# Reshaping a nanobody against a rubredoxin-like protein

The target, a bacterial rubredoxin-like domain-containing protein: MDNKFRCKVCGYNYGDYVWGEDGKTPSFEICPCCGTTFGHEDVTIEGIQKKRRDWISGGGKWFVEKERPSNWTMEKQLNEAGIEI

The starting binder, a nanobody: QVQLVESGGSLVQPGGSLRLSCAASGRNAGHVTMGWFRQAPGKEREFVAAIGMAAGRTNYADSAKGRFTLSRDNTKNTVYLQMNSLKPDDTAVYYCAARFGSPTRRTADYYHYWGQGTQVTVSS

Folding the sequences together gives this model.
């Protein structure tokens, strides 16, 4: 499922367009989950995959820990976003 | 982390105007959403308006629409709240707040960085 509100790296539901309504205009905002700047690490498939591997291998840490929901798991978020690992 | 400094609170007459400012500093200050909340005596903090510093997207509470305008200066990581046609009901401490995330969140719990507040008093 392609959701224009989700971070391409970690699947976090940002709640607004991360790459614009057209999917082509980066917001340059930062994902509070994985720390991706929309328009930097997530421009290419290779960049997305590299950032995701680094984030997963680091234990799925939140860039802003206070934003982490209380029952959150990495597995649930990736599954909801349709991201295969 | 992000540090916030508000200024501009004052005593004004009804119908007057006032501009509040909030300057953000810190490593990622240009990538936050900055918002204004207000708290009148005996009431909970109320969302007023927010703007994403990178993309410029805005969200205004119904009470602010038409009278209050946000603007930003990206070179100073500063947001301005222009308040026109002020009413006694606008009397409150106005707090600058910031978060990483979109300006669609209006609840104070989603904002993790806060200024000290600046008093706005509209005297009838």
């Amino acid at each position: 499922m392609d959701n224009k509100f989700r971070c391409k790296v970690c699947g976090y539901n940002y709640g607004d367009y991360v790459w614009g309504e057209d999917g082509k205009t980066p917001s340059f905002e930062i994902c509070p989950c994985c720390g991706t700047t929309f328009g930097h690490e997530d421009v290419t498939i290779e960049g997305i995959q590299k950032k995701r591997r680094d984030w997963i291998s680091g234990g799925g840490k939140w860039f802003v820990e206070k934003e982490r929901p209380s029952n959150w798991t990495m597995e649930k978020q990736l599954n909801e976003a349709g991201i295969e690992i | 982390q992000v540090q916030l400094v508000e200024s501009g609170g004052s005593l004004v007459q009804p119908g007057g105007s006032l501009r509040l400012s909030c300057a953000a500093s810190g490593r990622n200050a240009g990538h936050v959403t900055m918002g204004w909340f207000r708290q009148a005596p005996g009431k909970e903090r109320e969302f007023v308006a927010a703007i994403g510093m990178a993309a410029g997207r805005t969200n205004y509470a119904d009470s602010a629409k038409g009278r209050f305008t946000l603007s930003r200066d990206n070179t100073k990581n500063t947001v301005y709240l222009q308040m026109n046609s002020l009413k006694p009901d606008d009397t409150a401490v106005y707090y600058c707040a910031a978060r990483f995330g979109s300006p669609t969140r209006r609840t104070a719990d989603y904002y993790h960085y806060w200024g000290q507040g600046t008093q706005v008093t509209v005297s009838s």

The site spans target strand residues F28, E29, I30 and T37, helical K66 and E67, and loop residues Y14–Y17, S27, P32, H40, F63 and V64. Nanobody residues are numbered sequentially, not by an antibody scheme.

No binder here has been made or tested; all structures and binding effects are computed. Each variant is built on, and compared with, the baseline: the best design so far.

## Variant 1

Problem: How does the variant with R99H and F100Y, both in CDR3, compare with the baseline in affinity?

Solution: It is predicted to fall short. Binder H99 loses arginine's salt bridge to target E67, while Y100 keeps phenylalanine's contacts with target I30, F63 and V64. Binder S102 and R105 gain hydrogen bonds, but R57 loses its packing on target D16 and its bond to the Y17 backbone. Neither replacement can be blamed alone.

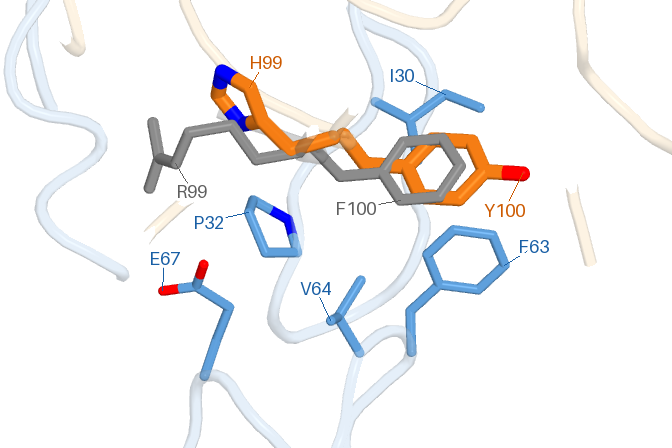
R99H and F100Y near target I30, F63, V64 and E67, with old side chains gray, new ones orange and target residues blue. The close-ups each come from a single predicted structure, whose polar contacts are dashed; the text goes by what most predictions agree on, which may be fewer bonds.

## Variant 2

Problem: Could R57K, in CDR2, weaken the interaction?

Solution: Yes, the prediction is that it does. Binder R57 forms salt bridges with target D16 and E29 and hydrogen-bonds to the Y17 backbone. Lysine keeps only the D16 contacts, which suggests that charge is insufficient without arginine's broad, branched tip.

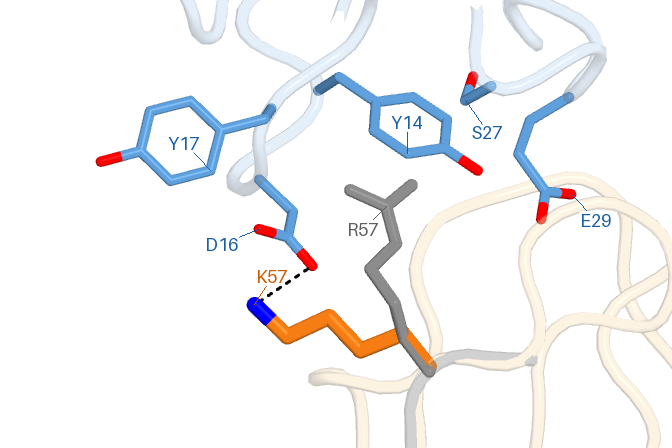
R57K with target D16, Y17 and E29.

## Variant 3

Problem: Which way does binding move with N28V in CDR1 and T104H in CDR3?

Solution: Predicted binding moves downward. Binder position 28 trades packing on target I30 for F63. H104 hydrogen-bonds to target D16, which threonine only grazes, and binder A55 gains contact with target E29. These gains do not explain the decline, and the replacements' separate effects are unknown.

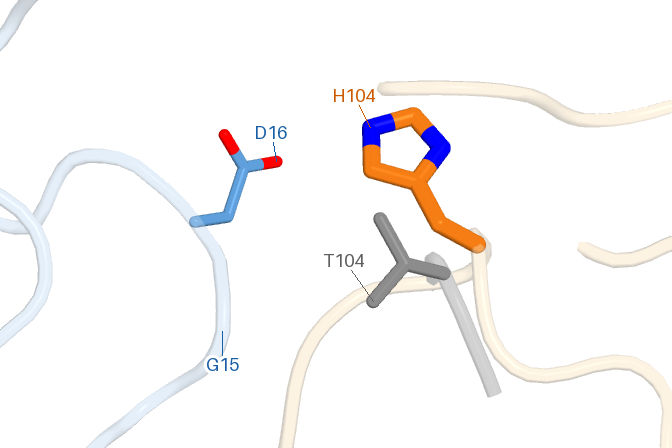
T104H with target G15 and D16.

## Variant 4

Problem: Does R57P affect how the nanobody binds?

Solution: It seems to: predicted binding weakens sharply, and no reliable pose emerges. Proline cannot supply arginine's charge or hydrogen bonds to target D16, E29 and Y17, and its ring may also distort CDR2.

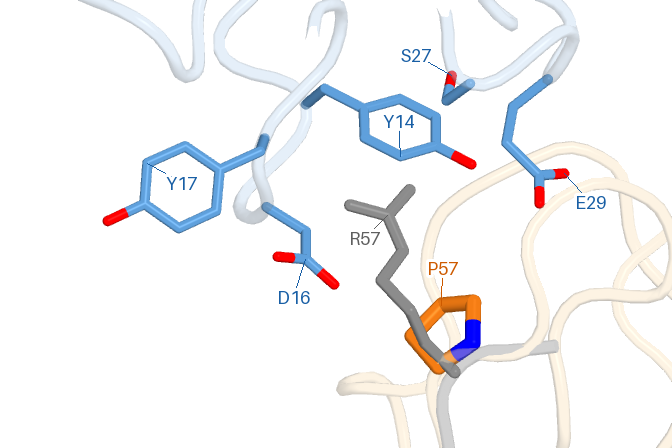
R57P with target D16, Y17 and E29.

## Variant 5

Problem: Is the F100S variant a weaker or stronger partner?

Solution: Far weaker, by prediction, with no dependable placement on the target. Binder F100 rests against the hydrophobic patch of target I30, F63 and V64. Small, polar serine probably leaves that patch uncovered.

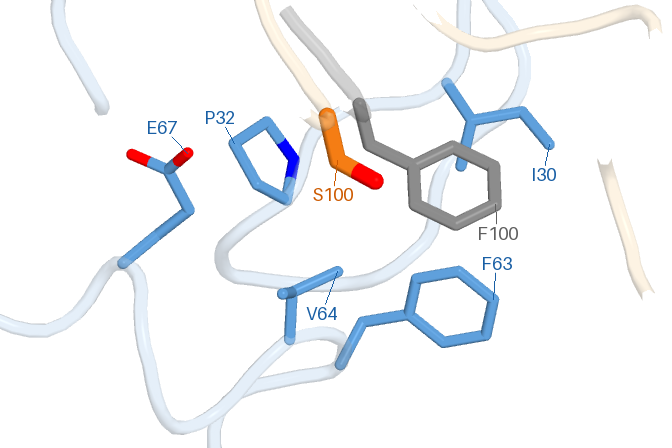
F100S with target I30, F63 and V64.

## Variant 6

Problem: How does S102P, in CDR3, compare with the baseline?

Solution: It is predicted to outperform it. Proline lies against target Y14 and D16 just as serine does, so the contacts alone do not explain the gain. Its ring may hold the loop in a suitable shape. S102P joins the baseline.

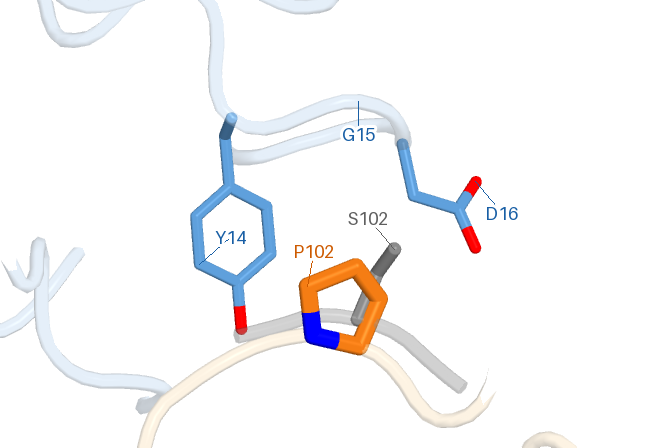
S102P with target Y14, G15 and D16.

## Variant 7

Problem: Could Y110I, in CDR3, weaken the interaction?

Solution: Unlikely; predicted binding stays similar. Both side chains merely brush target E67, so the aromatic ring seems to contribute little. Binder A55 gains contact with target E29 without evident benefit, and the baseline stands.

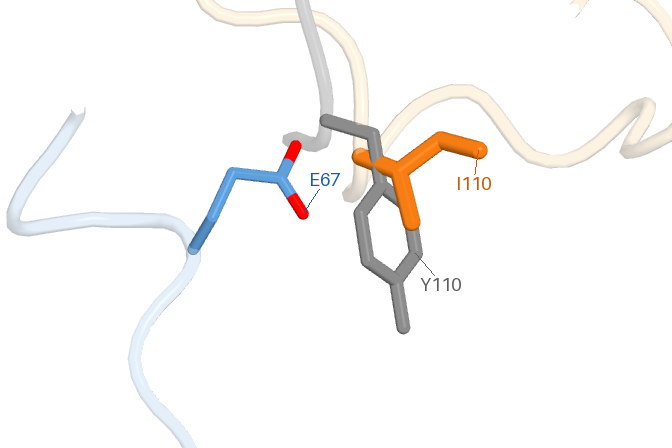
Y110I with target E67.

## Variant 8

Problem: Which way does binding move with G101L, in CDR3?

Solution: Steeply downward, in the computed comparison. Glycine hardly meets target Y14, whereas leucine presses against Y12, Y14 and P32. Meanwhile binder N28 shifts from target I30 to F63, A54 shifts from F28 to E29, and F100 loses F63. The added bulk seems to push the nanobody out of register.

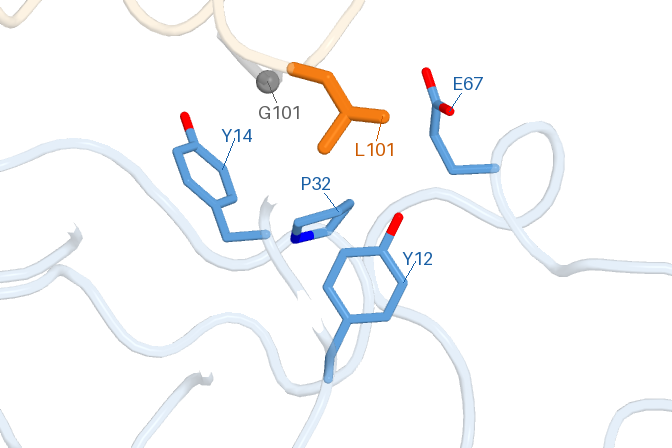
G101L with target Y12, Y14 and P32.

## Variant 9

Problem: Does T104S affect binding?

Solution: Not appreciably, according to the prediction. Neither threonine nor serine holds a lasting target contact in this baseline, so removing a methyl group plausibly matters little. The baseline keeps T104.

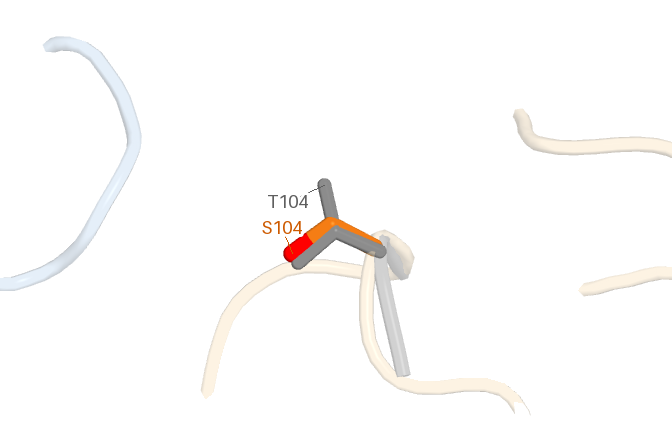
T104S, with no target residue near enough to draw.

## Variant 10

Problem: Is the variant with A54H, in CDR2, a weaker or stronger partner?

Solution: It is predicted to be much weaker. Histidine sits against target F28 as alanine does, but binder R57 loses its hydrogen bond to the target Y17 backbone. The larger ring may crowd a close fit and displace the loop.

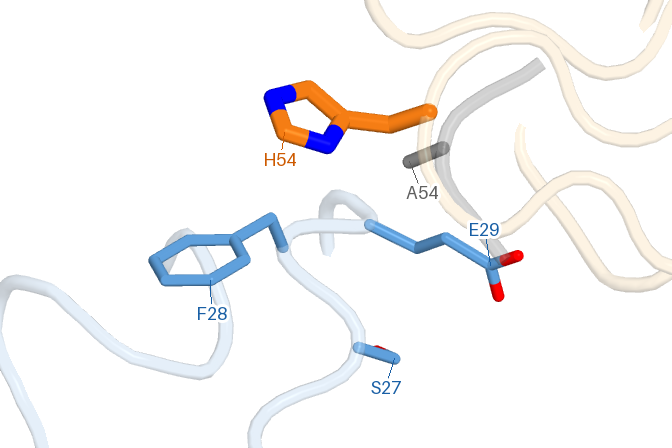
A54H with target S27, F28 and E29.

## Variant 11

Problem: How does the variant combining R99G and Y110I compare with the baseline?

Solution: Its predicted affinity is higher. Binder G99 gives up the salt bridge to target E67, which I110 still only skims, and R57 stops packing on target D16. However, binder G101 gains a backbone hydrogen bond to target Y14, and T104 now hydrogen-bonds to and packs against D16.

Y110I alone makes little difference on this same baseline, which points to R99G, by itself or together with I110. Glycine may let CDR3 settle in a way that arginine and histidine do not. Both replacements are carried forward.

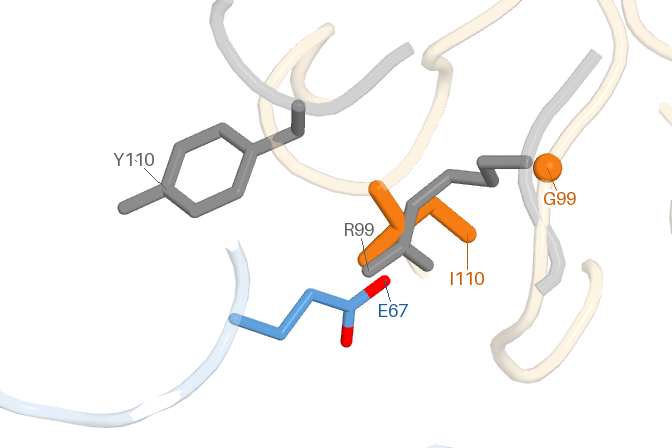
R99G and Y110I with target E67.

## Variant 12

Problem: Could T104S weaken the interaction on this new baseline?

Solution: Unlikely; it is predicted to strengthen it. Serine keeps threonine's hydrogen bond to target D16 while shedding the packing contact. Unlike in variant 9, position 104 now engages the target, so a smaller hydroxyl side chain may fit more comfortably. T104S enters the baseline.

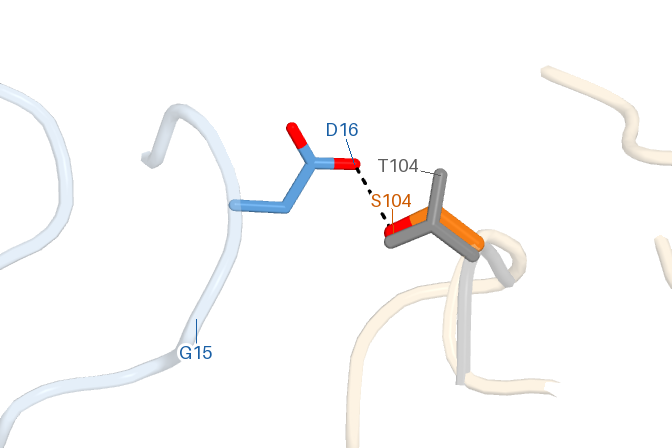
T104S with target G15 and D16.

## Variant 13

Problem: Which way does binding move with P103W, in CDR3?

Solution: Predicted binding drops a long way. Proline only grazes target E29, and tryptophan makes just glancing contact with D16 and E29. Binder R57, however, loses its salt bridges to both and its bond to the target Y17 backbone. The large ring probably gets in arginine's way.

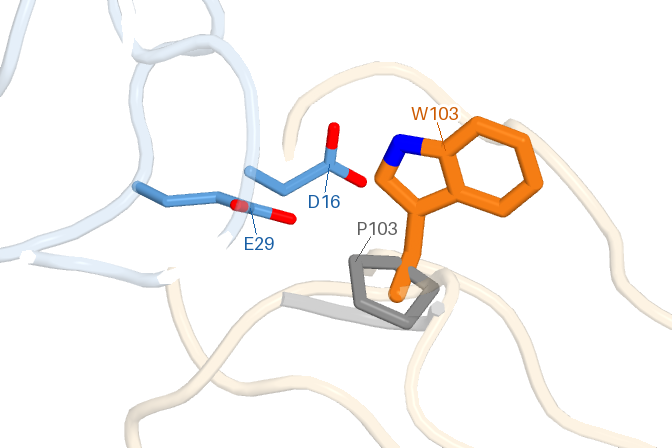
P103W with target D16 and E29.

## Variant 14

Problem: Does H31Y, in CDR1, affect binding?

Solution: It seems to: predicted binding is far weaker, and the pose becomes uncertain. Binder H31 hydrogen-bonds to the target F28 backbone and leans on I30. Tyrosine is longer and probably cannot make that bond in the same space.

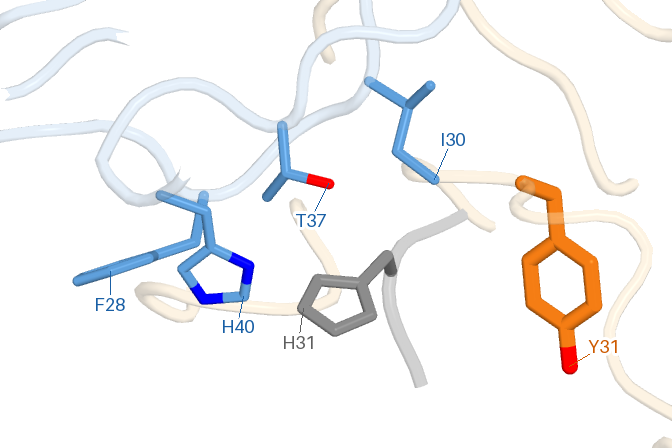
H31Y laid onto the baseline's pose, with target F28, I30, T37 and H40.

## Variant 15

Problem: Is the R57N variant a weaker or stronger partner?

Solution: Weaker, the modelling suggests. Short, neutral asparagine scarcely reaches target E29, forfeiting the salt bridges and the bond to the Y17 backbone. Together with lysine and proline, it suggests that this position needs arginine's reach, charge and hydrogen bonding at once.

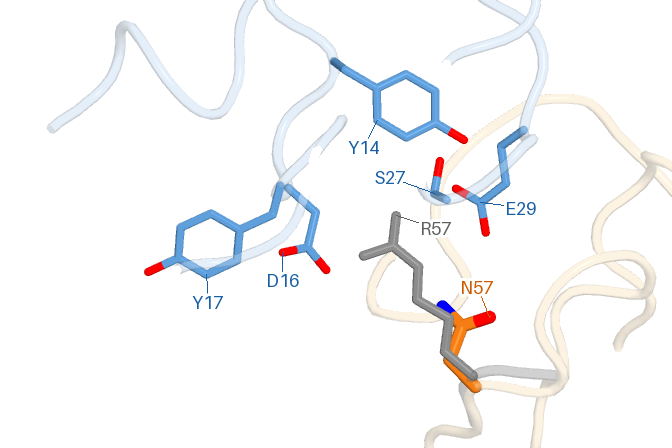
R57N with target D16, Y17 and E29.

## Variant 16

Problem: How does G52H, in CDR2, compare with the baseline?

Solution: It is predicted to fall far short. Histidine packs against target E29, which glycine scarcely meets. Yet binder N28 loses target I30, H31 loses its bond to the F28 backbone, and A54 loses F28. The new side chain seems to wedge CDR1 and CDR2 away from the target strand.

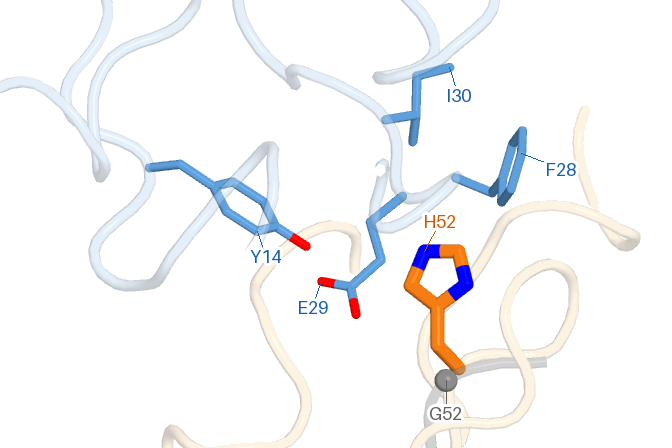
G52H with target F28, E29 and I30.

## What the predictions favor

The best design is variant 12, carrying R99G, S102P, T104S and Y110I. It is predicted to bind far better than the start, with a confidently modelled interface.

Its sequence: QVQLVESGGSLVQPGGSLRLSCAASGRNAGHVTMGWFRQAPGKEREFVAAIGMAAGRTNYADSAKGRFTLSRDNTKNTVYLQMNSLKPDDTAVYYCAAGFGPPSRRTADIYHYWGQGTQVTVSS

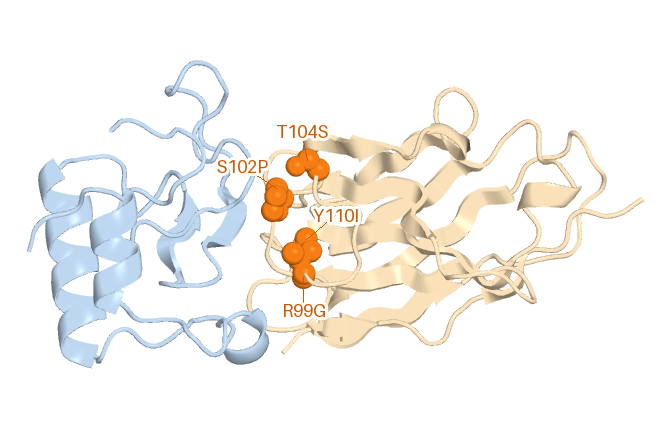
The final complex, with the target pale blue, the binder pale orange and side chains that differ from the start as orange spheres.

The predictions favor arginine at binder position 57 for target D16, E29 and the Y17 backbone, phenylalanine at 100 for the I30, F63 and V64 patch, and histidine at 31 for the F28 backbone and I30. Binder N28 on target I30 and H112 on V64 and E67 complete the interface, though neither is varied alone.

Along the target's Y14–D16 loop, they favor compact CDR3 residues: G101 for its backbone hydrogen bond, P102 for packing, and S104 for a hydrogen bond to D16. That arrangement appears with G99 and I110, and the original salt bridge to target E67 seems dispensable in that setting.

They disfavor replacing R57, shrinking F100 to serine, lengthening H31 to tyrosine, and adding bulk at binder G52, A54, G101 or P103. At those small positions, each larger side chain tried costs established contacts elsewhere, even when it makes new ones of its own.